A tryptophan sits in a loop of the target, a bacterial FMN reductase, with glycine on one side and proline on the other. Nearby helices add a histidine, a methionine and several charged side chains to the site. All structures and outcomes described here are predictions from a model, and none has been measured.

Target sequence: MLALGGSTKPGSASERALSMAADASRATGAQVETITGRALMLPIYDTQTTERTPPTRALIEAVRRADALIIASPGYHGGISGMVKNALDYVEDLRRDERPYLDGRAVGLIGVAHGWQTAVGTLNQLRDVVHSLRGWPSPLGVAINDAAGLIGDDAANSDPHVVGQLQAMGRQVAEMAERLSPHPEPR

Starting minibinder sequence: SIIEELFEVKIDLVAALNSKKIKWGPEYDKLFEAYYQITKKLQNGEYTEEEAKEEVKILREQLEKLAS

A model of the two together, with the target as the first chain:
């Protein structure tokens, strides 16, 4: 599995929320790679450029290996962050794979913003982008109103309903990856 | 629950494609779109759980017809 997102600020609310969901996936026995923060500060995606930097190649290969993803974005100016969107634009490099784009991959979604409507709008835009990339959004997406302080430093210092949603989604995405893996793991 | 029903129909859709019982095409794309719209509308409160269950039933019937 691949956990992808957050912001450029280390320990951001979106990064902490991503970590809680990814840890729930790991608790099921799933292997979860994480690409967050400055590792996602990639060159602007350019249809005229075929060269890829080492961090960009690492992202593309991590997506290629993943049977499922969890994606977290902060809400900026009515939508997902430019950094997260730019990272997702590179999924175009998988267009000729046997599983093109995000095809056959379950995708957990986390939107974090100031205000409930903005958090839901960010989650919805992320769901729309994932659908356009042929990914399968998990039925449970998590919208987090960060203005209410719902995500603390860890699960114990966070709102239990939000933690429960993140953990339930993390377990469900890991289960789907296992059930739909083209390379079945021993039980 | 409706979340479990959506999870299971998603698995059935992906499994049908992977097993080659159905192929990519306009008919499969409609099922892929229908799943997405149900999940989006449930998340947004545009569907009640009962409305979403009815849409999942319709989606599953369409999958059965396409795979037959």
């Amino acid at each position: 599995m691949l956990a992808l997102g957050g912001s450029t600020k280390p320990g951001s609310a979106s990064e902490r929320a991503l970590s809680m969901a990814a840890d729930a996936s790991r608790a099921t026995g799933a292997q979860v790679e994480t690409i967050t923060g400055r590792a996602l500060m990639l060159p602007i995606y350019d249809t005229q450029t075929t060269e890829r930097t080492p961090p960009t190649r690492a992202l593309i290969e991590a997506v290629r290996r993943a049977d499922a993803l969890i994606i977290a974005s902060p809400g900026y100016h009515g939508g997902i962050s430019g950094m997260v969107k730019n990272a997702l634009d590179y999924v175009e490099d998988l267009r000729r794979d046997e599983r093109p784009y995000l095809d056959g991959r379950a995708v957990g979604l986390i939107g974090v913003a100031h205000g409930w409507q903005t958090a839901v709008g960010t989650l919805n835009q992320l769901r729309d982008v994932v659908h356009s990339l042929r990914g399968w959004p998990s039925p449970l997406g998590v919208a987090i109103n960060d203005a209410a302080g719902l995500i603390g430093d860890d699960a114990a210092n966070s709102d239990p309903h939000v933690v429960g949603q993140l953990q339930a989604m993390g377990r469900q995405v890991a289960e789907m990856a296992e059930r739909l893996s083209p390379h079945p793991e021993p039980r | 629950s409706i979340i479990e029903e959506l999870f299971e129909v998603k698995i059935d859709l992906v499994a049908a494609l992977n097993s080659k019982k159905i192929k990519w095409g306009p008919e499969y794309d409609k099922l892929f779109e229908a799943y997405y719209q149900i999940t989006k509308k449930l998340q947004n409160g545009e569907y009640t759980e009962e409305e979403a269950k009815e849409e999942v039933k319709i989606l599953r019937e369409q999958l059965e017809k396409l795979a037959s």

Below, positions up to 68 belong to the binder and higher numbers to the target. Each mutant is made from, and compared with, the best design so far, called the parent.

## Mutant 1: Phe32Ser and Gln43Ser

Two residues of the binder's second helix shrink to serine. Neither has contacts to assign, because the starting design has no reliable docked position. After Phe32Ser and Gln43Ser, the predicted affinity for the target is about the same. Ser32 only grazes His131, and Ser43 brushes Val120, Leu123, Asn124 and Arg127, probably too lightly to help. The parent stays.

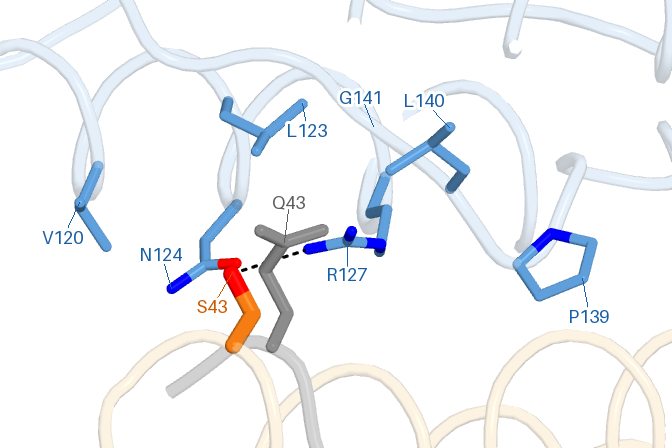
Gln43Ser near Val120, Leu123, Asn124 and Arg127, with the old side chain gray, the new one orange and target residues blue. These views use one predicted model apiece and draw its polar contacts as dashes; a bond that most other predictions lack is treated as absent in the text.

## Mutant 2: Phe32Trp and Thr39Asp

The same unsettled parent receives a larger ring and a negative charge on its second helix. The pair seems to diminish predicted affinity and is dropped. The mutant also lacks a dependable pose, so contacts cannot explain the loss.

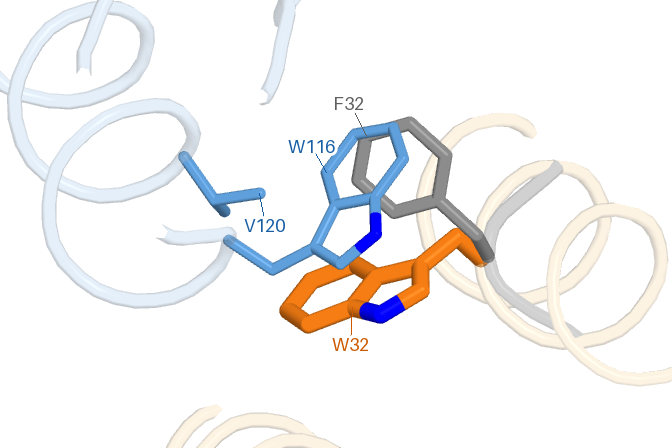
Phe32Trp with Trp116 and Val120, the old binder overlaid on the new pose.

## Mutant 3: Lys10Leu

A lysine on the first helix, with no assignable contacts, becomes leucine. The Lys10Leu variant is predicted to gain affinity for the target and becomes the parent. The binder now takes a defined position, with Leu10 against Trp136 and Met176. These nonpolar side chains plausibly suit leucine better than lysine, whose charge is costly to remove from water.

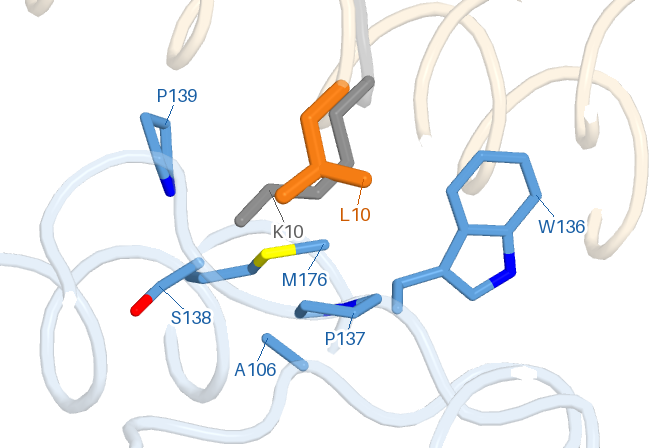
Lys10Leu among Ala106, Trp136, Pro139 and Met176.

## Mutant 4: Glu33Asp

Glu33, on the second helix, hydrogen-bonds to His131 and is shortened by one carbon. After Glu33Asp, the computed affinity is essentially unchanged. Aspartate makes the same bond, so either length apparently reaches the histidine. The parent keeps its glutamate.

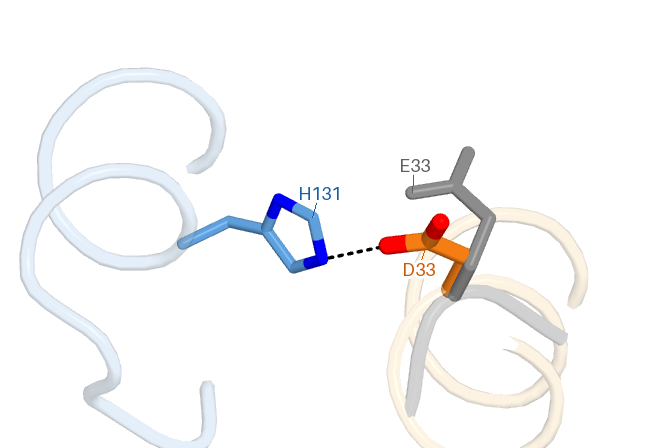
Glu33Asp beside His131.

## Mutant 5: Tyr28His

Tyr28, also on the second helix, rests against Trp136 and gives way to a smaller, more polar ring. Tyr28His seems to leave predicted affinity intact. Histidine still lies against the tryptophan, suggesting that either flat ring can serve. The mutation is not carried forward.

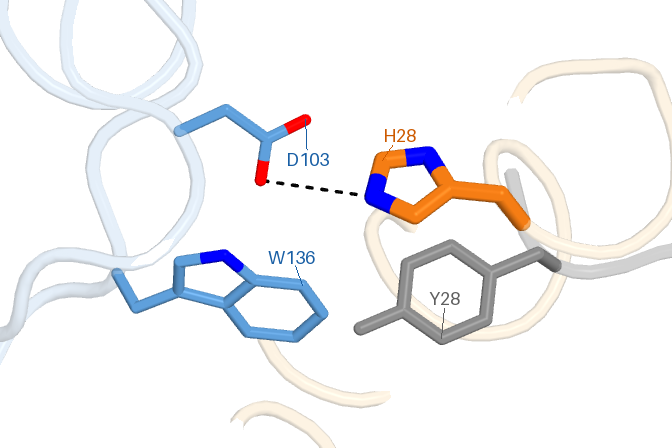
Tyr28His with Asp103 and Trp136.

## Mutant 6: Glu33Ala and Tyr35Leu

Glu33 bonds to His131, while Tyr35, two residues along, contacts Trp136 and Pro137 and hydrogen-bonds to the proline's backbone. The variant carrying Glu33Ala and Tyr35Leu is expected to lose affinity and is set aside. Its pose is no longer reliable. Neither new side chain can form a hydrogen bond, and leucine lacks tyrosine's flat face, but the effects of the two mutations cannot be separated.

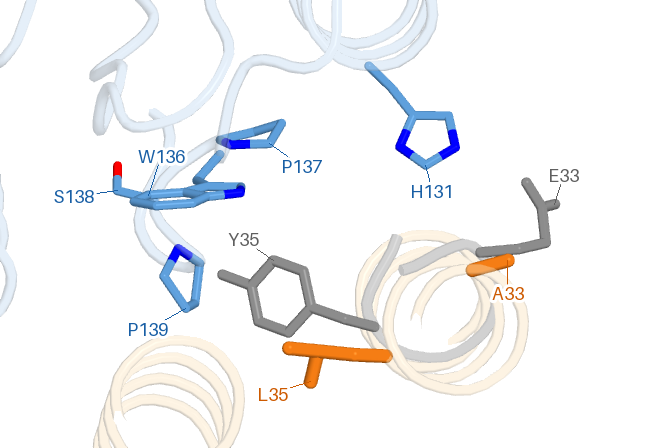
Glu33Ala and Tyr35Leu near His131, Trp136 and Pro137.

## Mutant 7: Glu8Asp and Val14Asp

On the first helix, Glu8 forms a salt bridge with Arg179 but lies near the like-charged Glu175. Val14 contacts Gly104, Trp136 and Leu180. After both become aspartate, the modelled affinity is about the same.

Asp8 has no lasting partner, while Asp14 still meets Trp136 and Leu180. Elsewhere, Thr39 gains a hydrogen bond to Arg127 and Trp24 leaves Arg134. Losing a repulsion along with an attraction may even out at position 8, and position 14 may be exposed enough to tolerate charge. The parent stands.

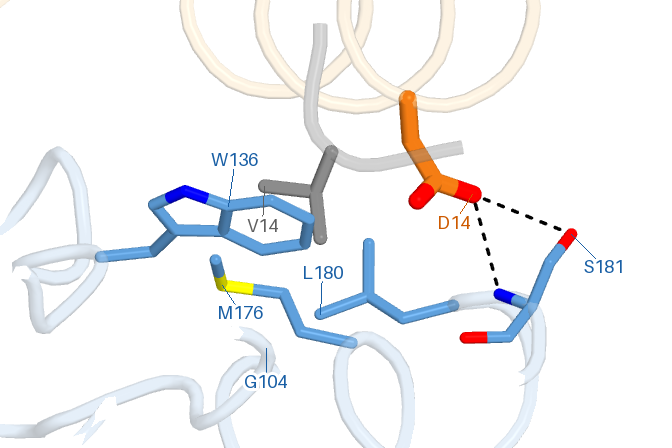
Val14Asp among Gly104, Trp136 and Leu180.

## Mutant 8: Leu6Met and Glu33Arg

Leu6, on the first helix, lies against Pro139 and becomes methionine, while Glu33, the partner of His131, reverses its charge. Together the mutations seem to leave computed affinity intact, and neither is kept. Met6 preserves the proline contact, Arg33 only skims His131, and Gln43 comes to rest on Arg127. The bond to the histidine therefore looks dispensable, which casts suspicion on Tyr35Leu in mutant 6.

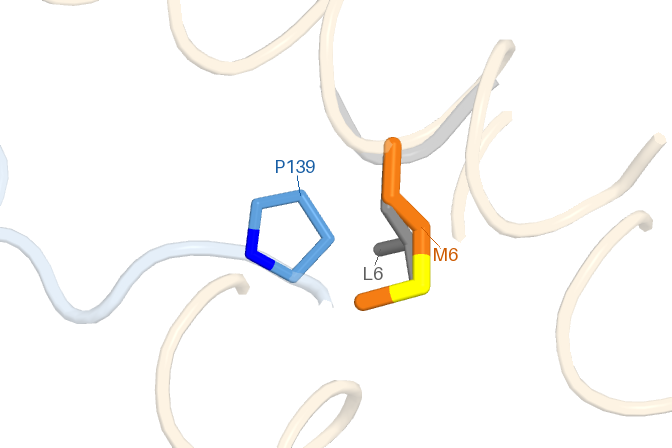
Leu6Met beside Pro139.

## Mutant 9: Phe32Tyr

Phe32 lies across His131, Arg134, Gly135 and Trp136, and here acquires a hydroxyl. The Phe32Tyr variant is predicted to keep the affinity of the parent, which remains in place. Tyrosine still contacts His131 and Trp136 and hydrogen-bonds to the Gly135 backbone, but loses Arg134. The new bond may merely offset that loss.

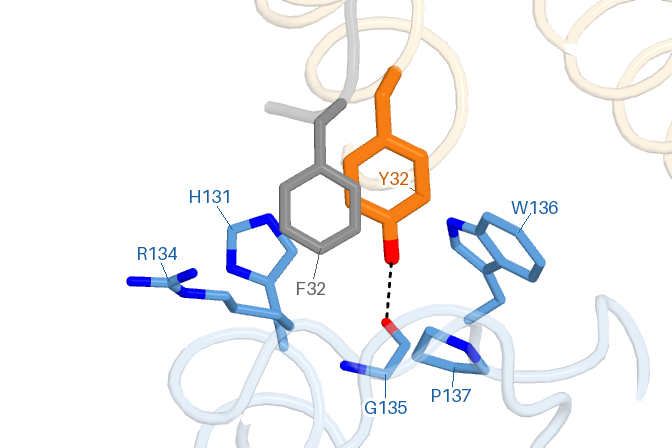
Phe32Tyr with His131, Arg134, Gly135 and Trp136.

## Mutant 10: Phe32Gln and Glu33Asp

Phe32, spanning His131 and the loop from Arg134 to Trp136, becomes glutamine, and Glu33, bonded to His131, is again shortened. After Phe32Gln and Glu33Asp, the predicted affinity is higher, and both pass into the new parent.

Gln32 hydrogen-bonds to the backbone of Arg134 and Gly135 while still touching Trp136. Asp33 holds His131, and Glu8 no longer crowds Glu175. Since Glu33Asp alone was neutral in the same parent, glutamine is the likely source of the gain. A flexible amide can presumably satisfy the loop's backbone better than a rigid ring.

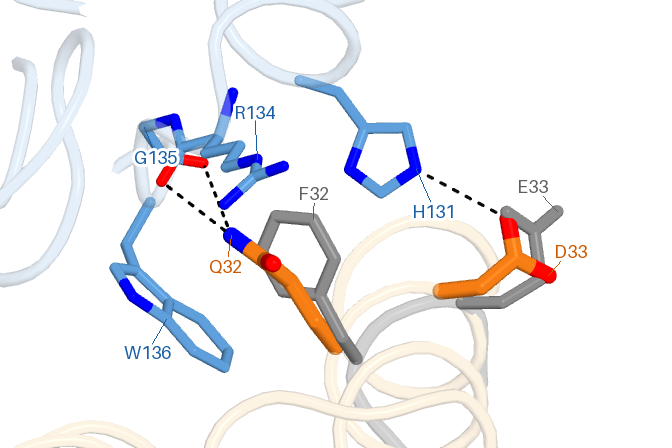
Phe32Gln and Glu33Asp facing His131, Arg134, Gly135 and Trp136.

## Mutant 11: Asn18Val

Asn18, on the first helix, makes only glancing contact with Leu180. Asn18Val seems to diminish modelled affinity and is discarded. Valine finds no steady partner, and Tyr35 loses its packing against Pro137. The contacts do not clearly explain the result, though a nonpolar group left in water would bring little benefit.

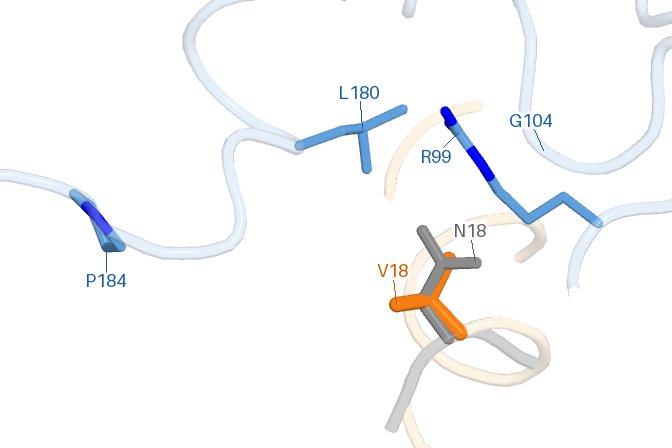
Asn18Val near Gly104, Leu180 and Pro184.

## Mutant 12: Ile11Met and Tyr36Lys

Ile11, on the first helix, nestles against Met176, Arg179 and Leu180. Tyr36, on the second, covers Arg127, Asp128 and His131 and hydrogen-bonds to Asp128. The variant with Ile11Met and Tyr36Lys is expected to lose affinity, so the parent is retained.

Met11 misses Leu180. Lys36 forms a salt bridge with Asp128 and touches His131, but gives up Arg127. Asp33 also loses its hydrogen bond, and Glu8 again approaches Glu175. The salt bridge apparently cannot repay these losses, and either mutation could be responsible.

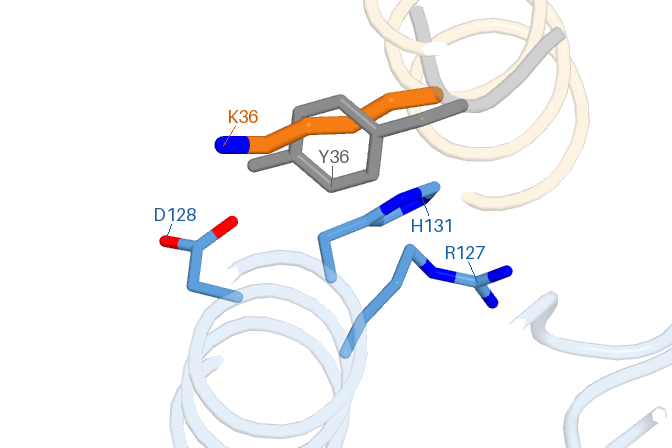
Tyr36Lys with Arg127, Asp128 and His131.

## Mutant 13: Ile11Ser

Ile11, in contact with Met176, Arg179 and Leu180, now changes alone. After Ile11Ser, the computed affinity is lower, and isoleucine stays. Serine scarcely reaches Met176 and Arg179 and misses Leu180 entirely. It is probably too small and polar to cover this stretch of target helix.

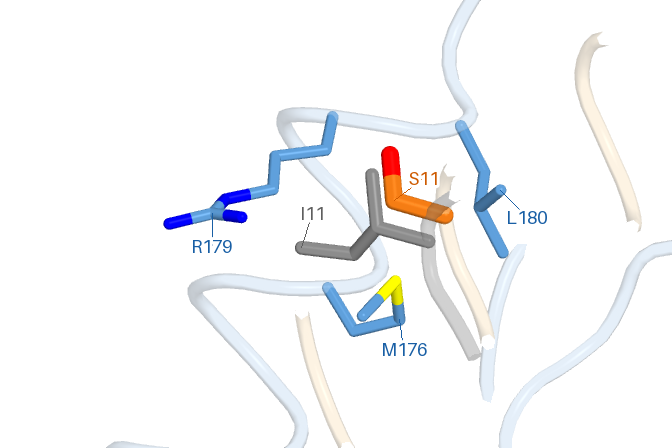
Ile11Ser facing Met176, Arg179 and Leu180.

## Mutant 14: Phe7Met

Phe7, on the first helix, leans on Gln172, Glu175 and Met176. Phe7Met seems to enhance predicted affinity, giving a new parent. Methionine keeps those partners and also reaches Pro139, while Leu10 shifts from Met176 to Leu180. A flexible chain may fit between the target's helix and loop more easily than a phenyl ring.

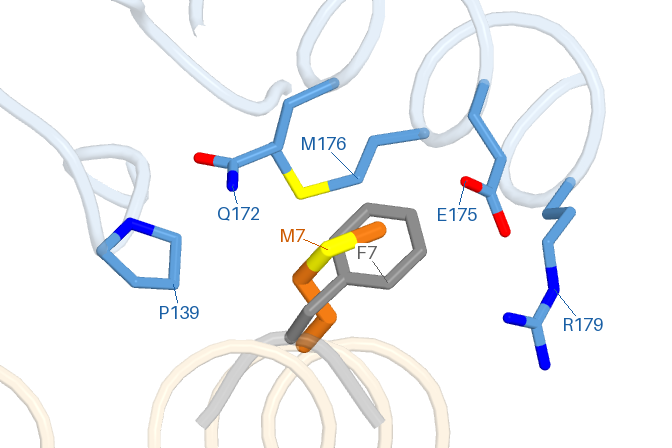
Phe7Met among Pro139, Gln172, Glu175 and Met176.

## Mutant 15: Leu13Val

Leu13, on the first helix, touches Trp136 and is trimmed to valine. The Leu13Val variant is expected to keep the parent's affinity and is not adopted. Valine still meets the tryptophan. Around it, Leu10 gains Ala106, Ile11 contacts Met176 and Tyr28 hydrogen-bonds to Asp103, while Met7 loses Glu175 and Val14 loses Trp136. These adjustments apparently balance.

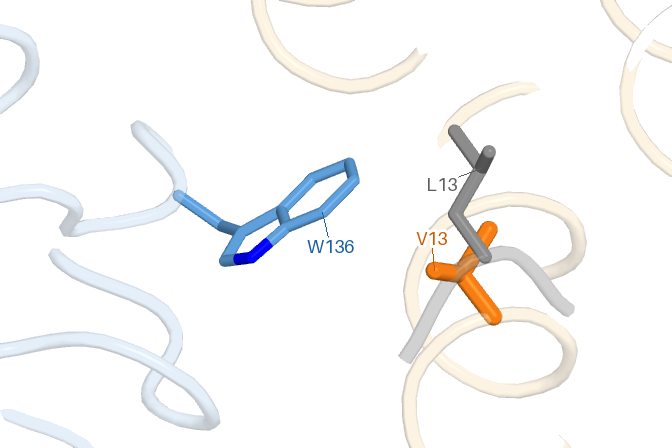
Leu13Val beside Trp136.

## Mutant 16: Leu13Phe

The same leucine, resting on Trp136, is enlarged to phenylalanine. After Leu13Phe, the predicted affinity is far lower, and the parent stays. Phe13 still contacts Trp136, so the contacts alone do not account for the drop. Given that valine is tolerated, the ring may be too bulky for the space.

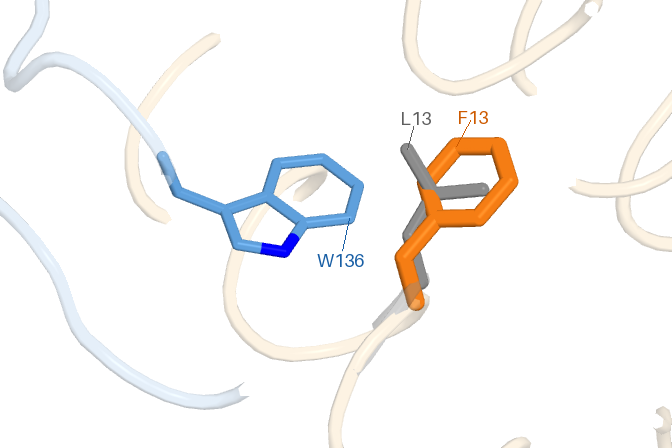
Leu13Phe beside Trp136.

## Mutant 17: Thr39Val and Gln43Gly

On the second helix, Thr39 lightly brushes Arg127, Pro137 and Pro139. Gln43 lies against Leu123, Arg127 and Gly141, hydrogen-bonding to Arg127 and the Gly141 backbone. Together, Thr39Val and Gln43Gly seem to enhance modelled affinity, and both are kept.

Val39 settles onto Pro139, while Gly43 only grazes Arg127. Ile3 gains Leu140, Met7 loses Pro139 and Gln172, and Lys40 leaves Arg127. Replacing a hydroxyl with a methyl should suit the proline ring, and removing glutamine may let the helices reseat, but neither mutation is tested alone.

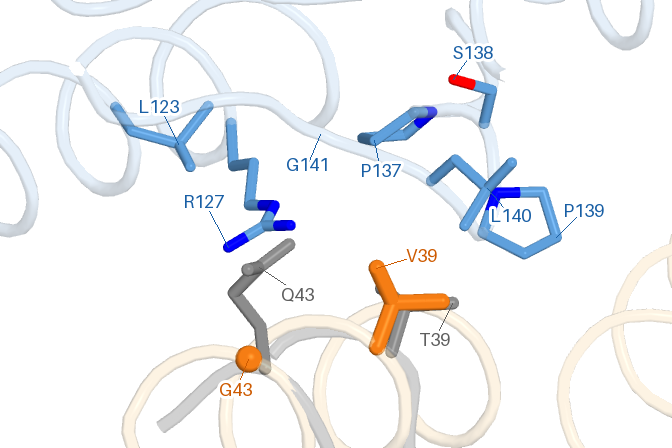
Thr39Val and Gln43Gly near Leu123, Arg127, Pro139 and Gly141.

## The resulting design

The best design overall carries Phe7Met, Lys10Leu, Phe32Gln, Glu33Asp, Thr39Val and Gln43Gly. It is predicted to bind far better than the start, with a confidently modelled interface.

Final sequence: SIIEELMEVLIDLVAALNSKKIKWGPEYDKLQDAYYQIVKKLGNGEYTEEEAKEEVKILREQLEKLAS

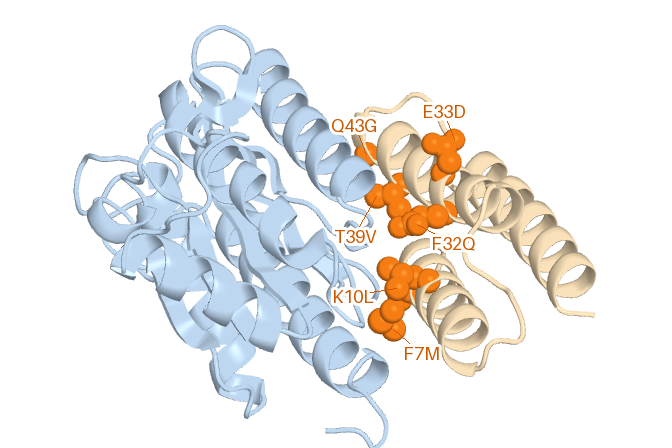
The final complex, with the target pale blue, the binder pale orange and side chains that differ from the start as orange spheres.

## What the target wants

The predictions favor a binder that surrounds Trp136 with both helices. From the first, they favor leucine over lysine at position 10, flexible methionine at 7, isoleucine at 11 and a modest aliphatic residue at 13. These cover the tryptophan and the helix bearing Met176, Arg179 and Leu180. Nonpolar residues at 3, 6 and 39 gather around Pro139.

From the second helix, they favor glutamine at 32 to bond with the loop backbone, and a ring at 28. Tyr35, which bonds to the Pro137 backbone, and Tyr36, which joins Lys40 in engaging Asp128, appear worth keeping, although each tyrosine was changed only in a double mutant. Positions 8, 14 and 33 look more forgiving, and glycine at 43 is favored in company with Val39.

The predictions disfavor serine at 11, valine at 18 and especially phenylalanine at 13. They also warn against the pairs Phe32Trp with Thr39Asp, Glu33Ala with Tyr35Leu, and Ile11Met with Tyr36Lys.